# Minibinder replacements against a DUF551 domain-containing protein

The target is a DUF551 domain-containing protein from Micrococcaceae.

Target sequence: MGLFNKPTKFVLDGAEYEHADPHPEHESGSVTRFESRTEPEVIALVPLVGGGTVEVHGYATFYSKDWVDVVWTDEGAQHMSCWVPAPDVRRPDEGEWRGRYVQF

Starting minibinder: MKKQLKKIKRISKKLEKQFDEVDEVLREKAPGDADLRTTLYQAERFFNFLFEFFEAKAQGKEISDLIKQSVKNNSKRYGKQYKELLKEVEKLKQ

Backbone model:
């Protein structure tokens, strides 16, 4: 489990946060990956060290019954990821998504 | 320029096949380990982004500071993560 440390600190709106990096247990075969280039835009309440959440605008990459793995790019151009409880992840309304998509 | 683009695309296609092969091993040998699968996919997403970066350079396209910074900030970590992942995959095959 902690074999592949990933960055946990990130910047949004000029403020630094640290996500809690949950490692949920999943039933074998219960984790599904979205097909490449079909990852939906999502708005997620990412859990923080010390409690509470912060809203990020990103993409969903994997999901299970109770969890969604959400990715986003922070203001320092770091590629972030975090498992987020499924009730805290939703699809944006039209025009609501403000995520940073690093592409050409 | 056309020669460089063909080489980049060939390497990208070869690595895509490797990602699929590694994911198949992970699903067969470690089906309950979501961390290994997400680590693989996050590396895959970064390498695809990196190939697009090199394609844009070969085409003479302007590249934003955000994209240049993203390559600078993330390349070493993902390279290291992927190498470590491949070592774990070899252990699983044994």
């Amino acid at each position: 489990m902690g074999l592949f440390n990933k960055p946990t600190k990130f910047v949004l709106d000029g403020a630094e946060y640290e996500h809690a990096d949950p490692h949920p247990e999943h039933e074998s075969g219960s984790v599904t990956r979205f097909e490449s280039r079909t990852e939906p835009e999502v708005i997620a309440l990412v859990p923080l060290v010390g409690g509470g959440t912060v809203e990020v605008h990103g993409y969903a990459t994997f999901y299970s019954k109770d969890w969604v793995d959400v990715v986003w790019t922070d203001e320092g151009a770091q590629h972030m990821s975090c498992w987020v409880p499924a009730p805290d992840v939703r699809r944006p309304d039209e025009g609501e998504w403000r995520g940073r998509y690093v592409q050409f | 320029m056309k020669k460089q683009l063909k080489k980049i695309k060939r390497i990208s296609k070869k690595l895509e096949k490797q990602f699929d092969e590694v994911d198949e091993v992970l699903r067969e040998k470690a089906p309950g380990d979501a961390d290994l699968r997400t680590t693989l996919y996050q590396a895959e997403r970064f390498f695809n982004f990196l190939f697009e970066f090199f394609e844009a350079k070969a085409q003479g396209k302007e590249i934003s500071d955000l994209i240049k910074q993203s390559v600078k900030n993330n390349s070493k970590r993902y390279g290291k993560q992927y190498k470590e992942l491949l070592k774990e995959v070899e252990k699983l095959k044994q």

All structures and binding changes described here are computed predictions, not laboratory measurements.

1. R37G+Q81N replaces binder R37, which hydrogen-bonds to the target's V31 backbone and touches its F62, and Q81, which grazes target F4 and N5. Carrying both replacements, the modelled complex appears more stable than the starting one, and this design becomes the parent sequence. N81 rests on target F4 and hydrogen-bonds to the N5 backbone. The binder repositions, possibly freed by losing the bulky arginine, and its D23 forms a salt bridge with target R33.

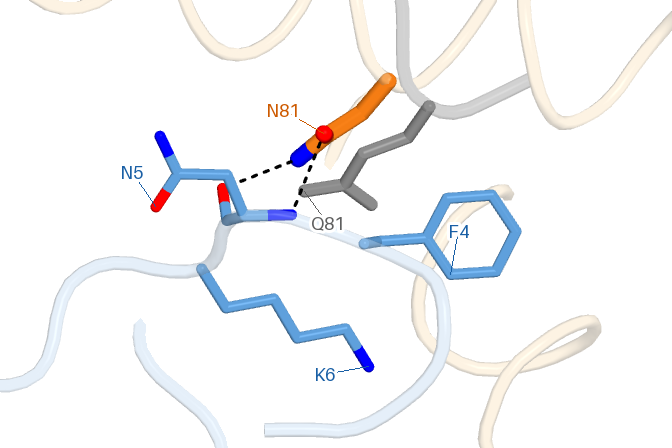
Q81N near target F4, N5 and K6, with the old side chain gray, the new one orange and target residues blue. Dashes in these pictures mark polar contacts in a single prediction; only those that persist from model to model count as bonds in the text.

2. D23K+G32F alters that aspartate and a loop glycine that skims target V31 and F62. Here the pair sharply lowers predicted binding. The binder moves, with F32 against target S28 and G29. K23 puts a positive charge beside target R33, plausibly turning attraction into repulsion.

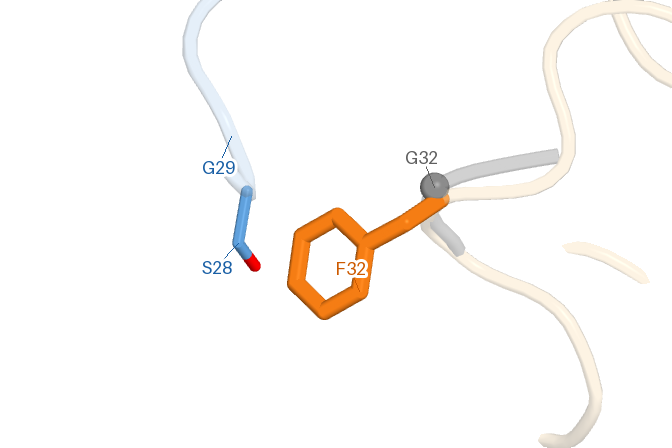
G32F near target S28 and G29, with the old binder overlaid on the new pose.

3. F49I+F53Y changes two phenylalanines that touch target F104, with F49 also reaching target A77 and V102. The predicted result is improved binding, and this design becomes the parent sequence. I49 keeps only target A77, Y53 stays on target F104, and binder T38 and L66 gain contacts. These changes do not clearly explain the improvement.

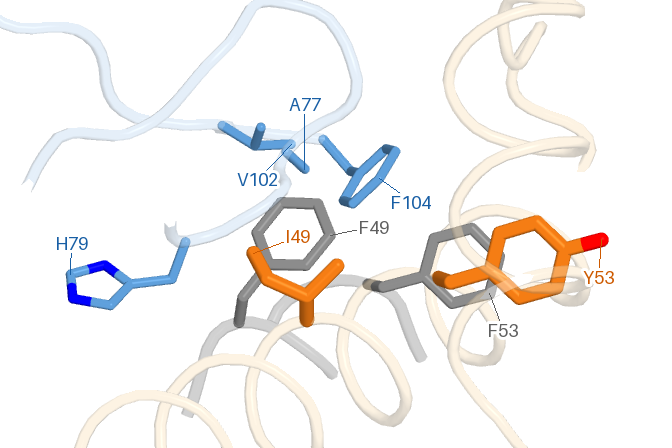
F49I+F53Y near target A77, H79, V102 and F104.

4. T38V+Y41R+Q42H alters helix 2, where T38 hydrogen-bonds to target K6, Y41 lies against target V71 and H79, and Q42 hydrogen-bonds to target S81 and the H79 backbone. Modelling suggests that the binder loses affinity. In a shifted pose, V38 meets target F62 and W83, and H42 hydrogen-bonds to target D69. R41 pairs with target E39, but repulsion from target R33 may offset that gain.

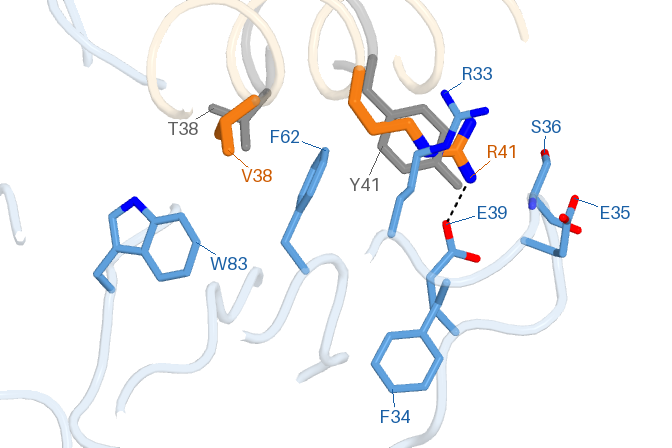
T38V+Y41R near target R33, E39, F62 and W83, with the old binder overlaid on the new pose.

5. D35E+Q42H changes the same glutamine along with D35, which touches target M1 and F4 and forms a salt bridge with target K6. The pair is predicted to disfavor complex formation. H42 contacts target V71 and H79 and hydrogen-bonds to the M80 backbone. Neither E35 nor binder T38 now holds target K6, a possible source of the loss.

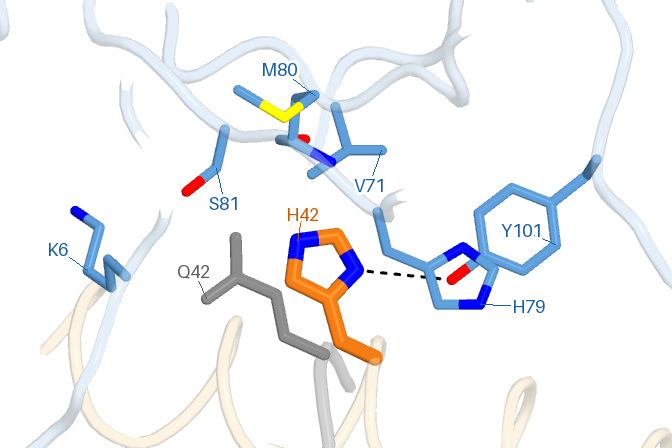
Q42H near target V71, H79, M80 and S81.

6. E52G+I67V shrinks two residues that lie against target F104, with I67 also touching target G76. Introducing them lowers the binder's predicted affinity. V67 retains target F104, G52 hardly reaches it, and packing around target G76 thins. The smaller residues probably cover this patch less well.

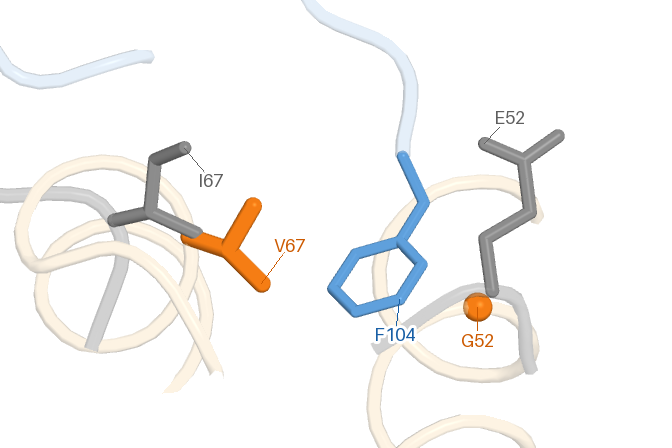
E52G+I67V near target F104, with the old binder overlaid on the new pose.

7. Y41R+S70A removes the ring that rests on target V71 and H79 and a hydrogen bond to the target's G76 backbone. With these replacements, the modelled complex appears far less stable than with the parent sequence. The binder shifts, R41 lies near both E39 and R33 of the target, and A70 only brushes target A77. Lost ring packing, the missing hydroxyl and charge repulsion could all contribute.

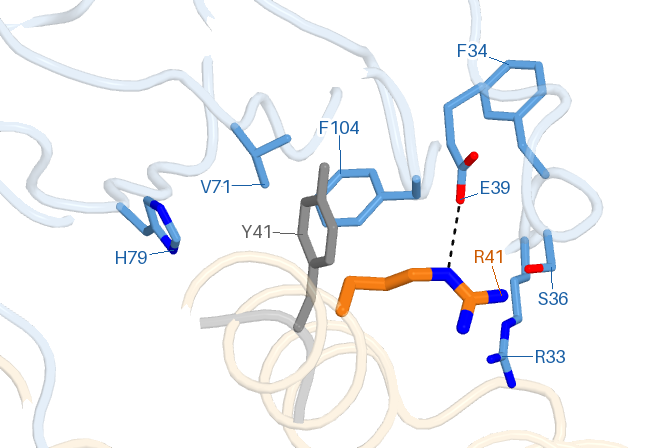
Y41R near target R33, E39, V71 and H79.

8. R45L+L66K replaces R45, which touches target H79, and L66, which lies against target V11, E75 and G76. Here the pair lowers predicted binding. L45 keeps target H79, but K66 makes only glancing contact with target E75. Lysine seems a poor substitute for leucine's nonpolar packing, even beside an acidic residue.

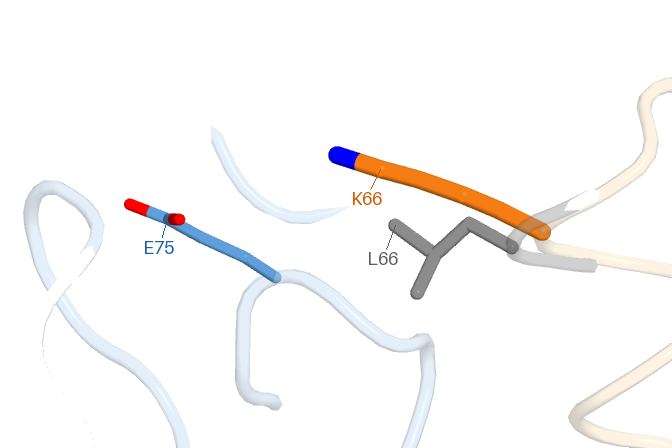
L66K near target E75, with the old binder overlaid on the new pose.

9. R27E+D35E changes the aspartate paired with target K6, plus R27, which forms a salt bridge with target E39 and hydrogen-bonds to the F34 backbone. The predicted result is much poorer binding. E27 touches only target R33, while E35 contacts target F4 and the L3 backbone. Both original salt bridges disappear, and new polar contacts elsewhere apparently fail to compensate.

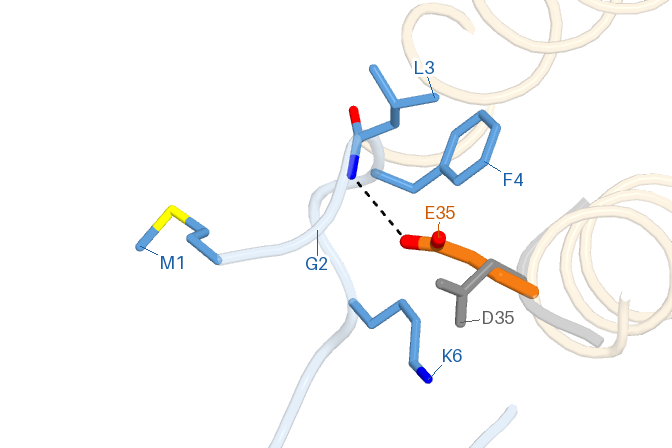
D35E near target M1, L3, F4 and K6.

10. D23P+N74M replaces the aspartate paired with target R33 and an asparagine hydrogen-bonded to target Q78. Modelling suggests a large loss of affinity. P23 has no lasting contact, M74 leans on target H79, and the repositioned binder loses R27's hold on target R33 and F34. Besides the lost polar links, proline may distort helix 1.

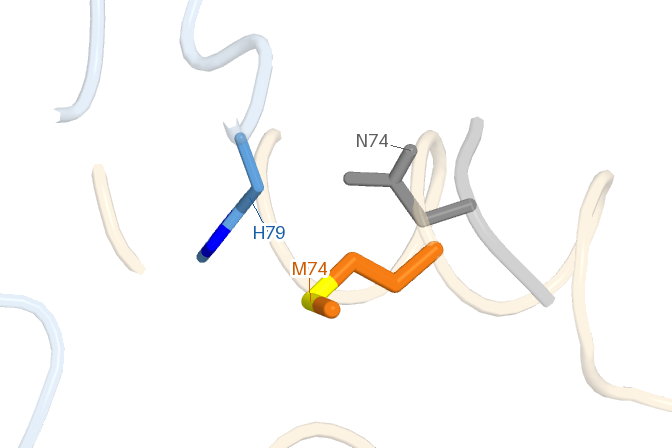
N74M near target H79, with the old binder overlaid on the new pose.

11. R45S+E52M+N81S changes residues that contact the target at H79, at F104, and at F4 and the N5 backbone, respectively. The combination is expected to strongly disfavor complex formation. The serines still touch target H79 and F4, but the hydrogen bond to N5 is gone and M52 leaves target F104. The cost may be spread over several sites.

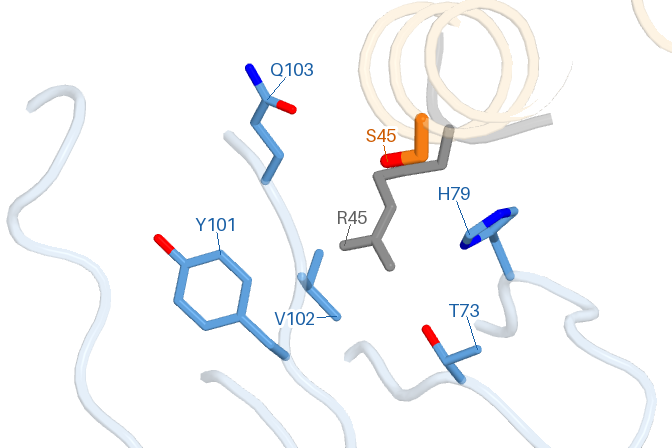
R45S near target T73, H79 and Y101.

12. T38I+I49W+E52G alters the threonine hydrogen-bonded to target K6, the isoleucine on target A77 and the glutamate on target F104. Introducing them greatly lowers predicted affinity. I38 meets target F62 and D69, and W49 spreads over target A77 and V102 to F104. Binder L66 loses its packing, so the bulky tryptophan may displace helix 3, while isoleucine cannot replace threonine's hydrogen bond.

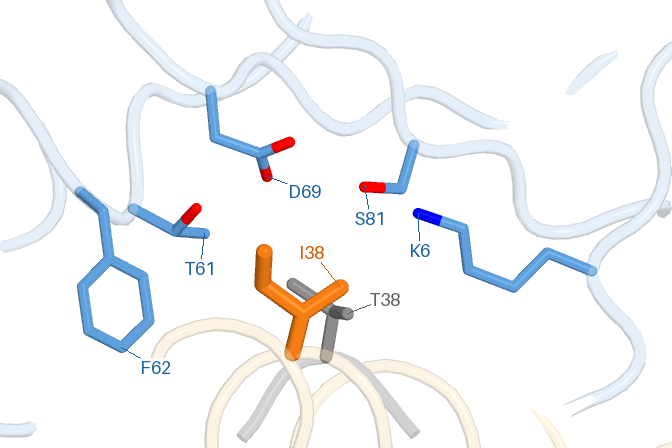
T38I near target K6, F62, D69 and S81.

13. A34Y+E52I+K61W changes A34, which sits against target F62 and W83, and two residues at target F104, which K61 only grazes. Carrying these replacements, the modelled complex appears far less stable than with the parent sequence. No reliable pose emerges, so contacts cannot explain the result, although tyrosine may be too large for alanine's place.

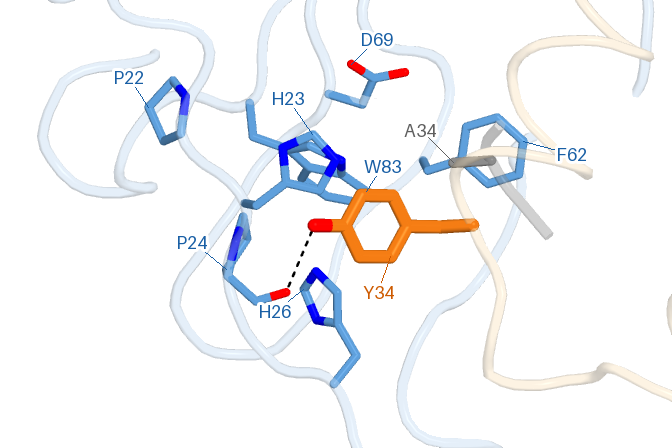
A34Y near target H23, H26, F62 and W83.

14. D35E+Q42H+Q69L changes the aspartate paired with target K6, the glutamine bonded to target H79 and S81, and Q69, which has no regular partner. Here the combination raises predicted binding and becomes the parent sequence. L69 settles on target G76, E35 stays on target F4, and H42 hydrogen-bonds to target Y101 and the M80 backbone. Only Q69L separates this from design 5, so it accounts for the difference, probably through added nonpolar packing.

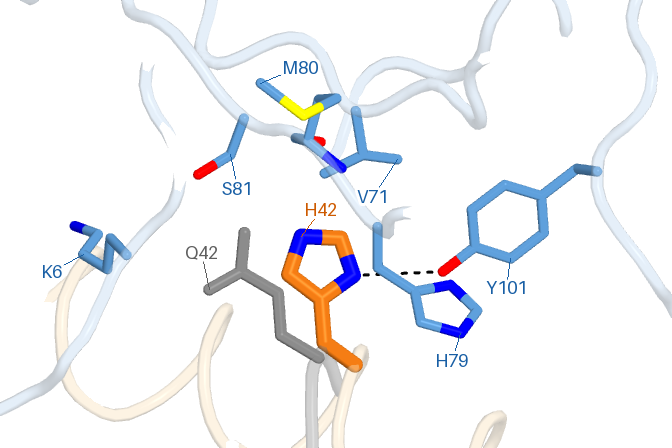
Q42H near target V71, H79, M80 and Y101.

15. Y41R+E84K replaces Y41, now nestled among target E39, T61, V71 and Y101, and E84, which touches target F4. The predicted result is poorer binding. K84 adds contact with target L3, and R41 pairs with target E39 and reaches F104. That salt bridge seemingly does not repay the lost ring packing.

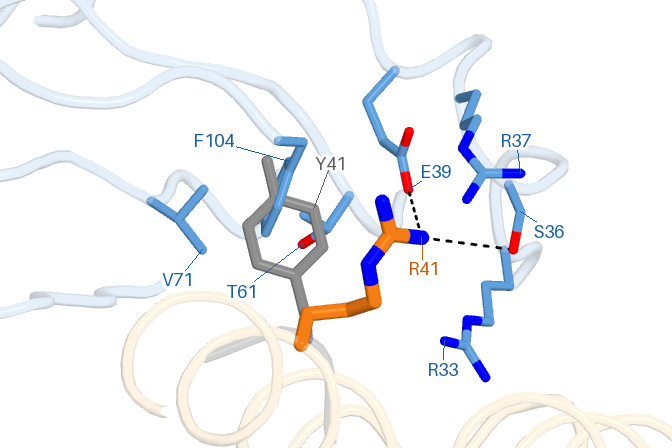
Y41R near target E39, T61, V71 and F104.

16. F19L+Y41R+L66E changes the same tyrosine, along with F19, which lacks a consistent contact, and L66, which now just skims target A77. Modelling suggests that the binder loses much affinity. L19 and E66 scarcely engage the target. R41 approaches target R33 and bonds to the F34 backbone in place of binder R27, suggesting competition between the arginines.

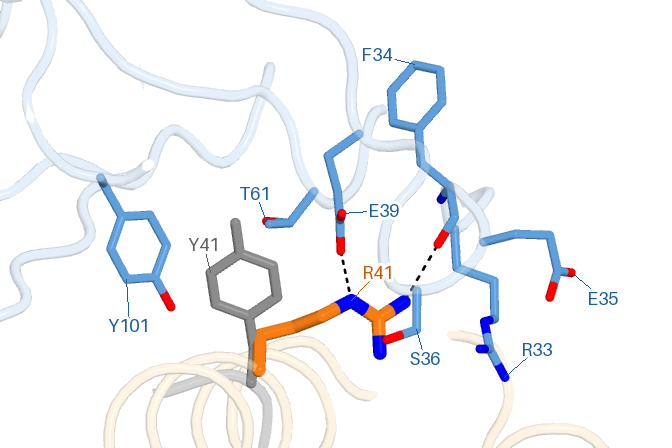
Y41R near target R33, F34, S36 and E39.

17. K6R+Y41R combines the tyrosine replacement with a conservative change at binder K6, which has no lasting target contact. The pair is predicted to strongly disfavor complex formation. R6 remains unengaged, while R41 bonds to target S36 and E39, close to the positive R33. The loss most likely arises at position 41, which gives up target T61, V71 and Y101.

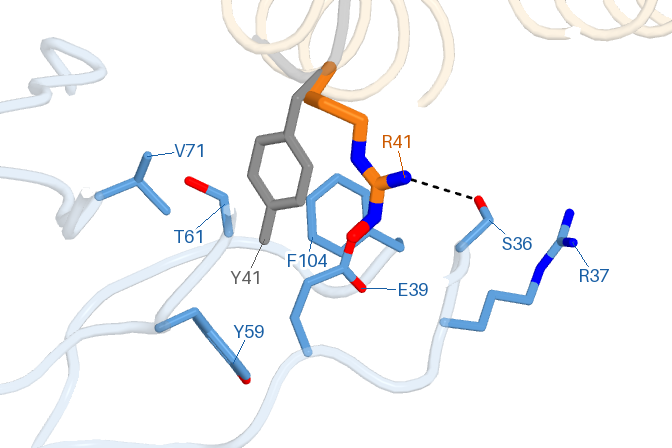
Y41R near target S36, E39, T61 and V71.

18. L36M+E52G replaces L36, which rests on target F4, and E52, which no longer has a regular partner. Introducing them keeps predicted affinity about the same, and the parent sequence is retained. M36 preserves the contact with target F4, and G52 brushes target F104. Methionine appears to be an adequate nonpolar substitute.

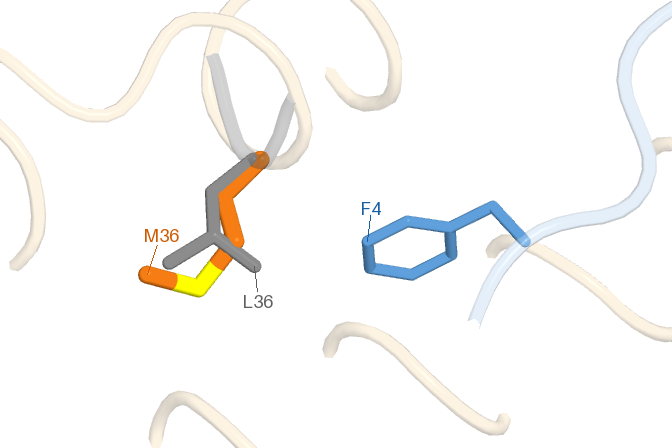
L36M near target F4.

19. Y41R+E52G changes that unengaged glutamate and the tyrosine lying against target E39, T61, V71 and Y101. Carrying both, the modelled complex appears far less stable than with the parent sequence. R41 forms a salt bridge with target E39 and keeps T61 and V71, but loses Y101. Since E52G is tolerated in design 18, the missing aromatic ring is the likelier cause, even without repulsion from target R33.

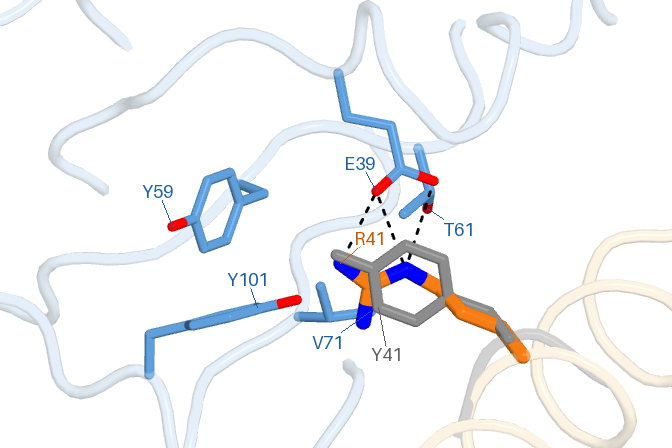
Y41R near target E39, T61, V71 and Y101.

The best overall is design 14, which carries D35E+R37G+Q42H+F49I+F53Y+Q69L+Q81N. It is predicted to bind far better than the starting minibinder, with a confidently modelled interface.

Final sequence: MKKQLKKIKRISKKLEKQFDEVDEVLREKAPGDAELGTTLYHAERFFNILFEYFEAKAQGKEISDLIKLSVKNNSKRYGKNYKELLKEVEKLKQ

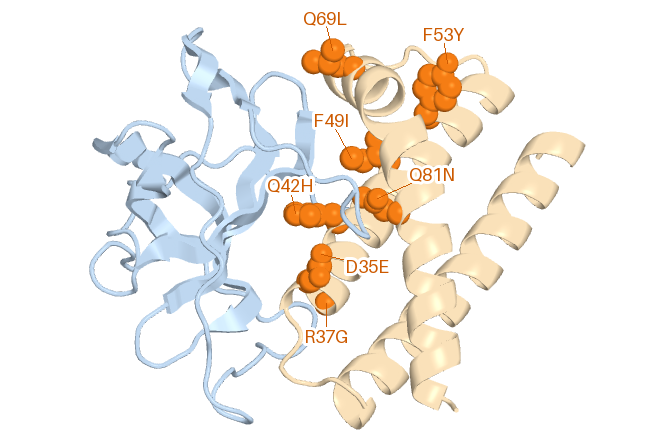
The final complex, with the target pale blue, the binder pale orange and side chains that differ from the start as orange spheres.

The predictions favor a binder whose helix 2 covers the target's strands, with a small A34 against target F62 and W83, a hydroxyl at T38 for target D69, and an aromatic Y41 over target T61, V71 and Y101. H42 fits beside target H79, though it appears in an improved design only with nonpolar L69 on target G76. Binder L36, T39 and L85 gather around target F4, and the amide of N81 holds the target's N5 backbone. On helix 1, an acidic D23 suits target R33 and a basic R27 suits target E35 and the F34 backbone. On helix 3, N73 and N74 supply hydrogen bonds to the target's G76 and A77 backbone.

The predictions disfavor every design with arginine at position 41, despite its salt bridge. Designs with charge reversal at 23 or 27, proline at 23, or added bulk at 34 or 49 also fare poorly, although each of these replacements is tested only alongside others.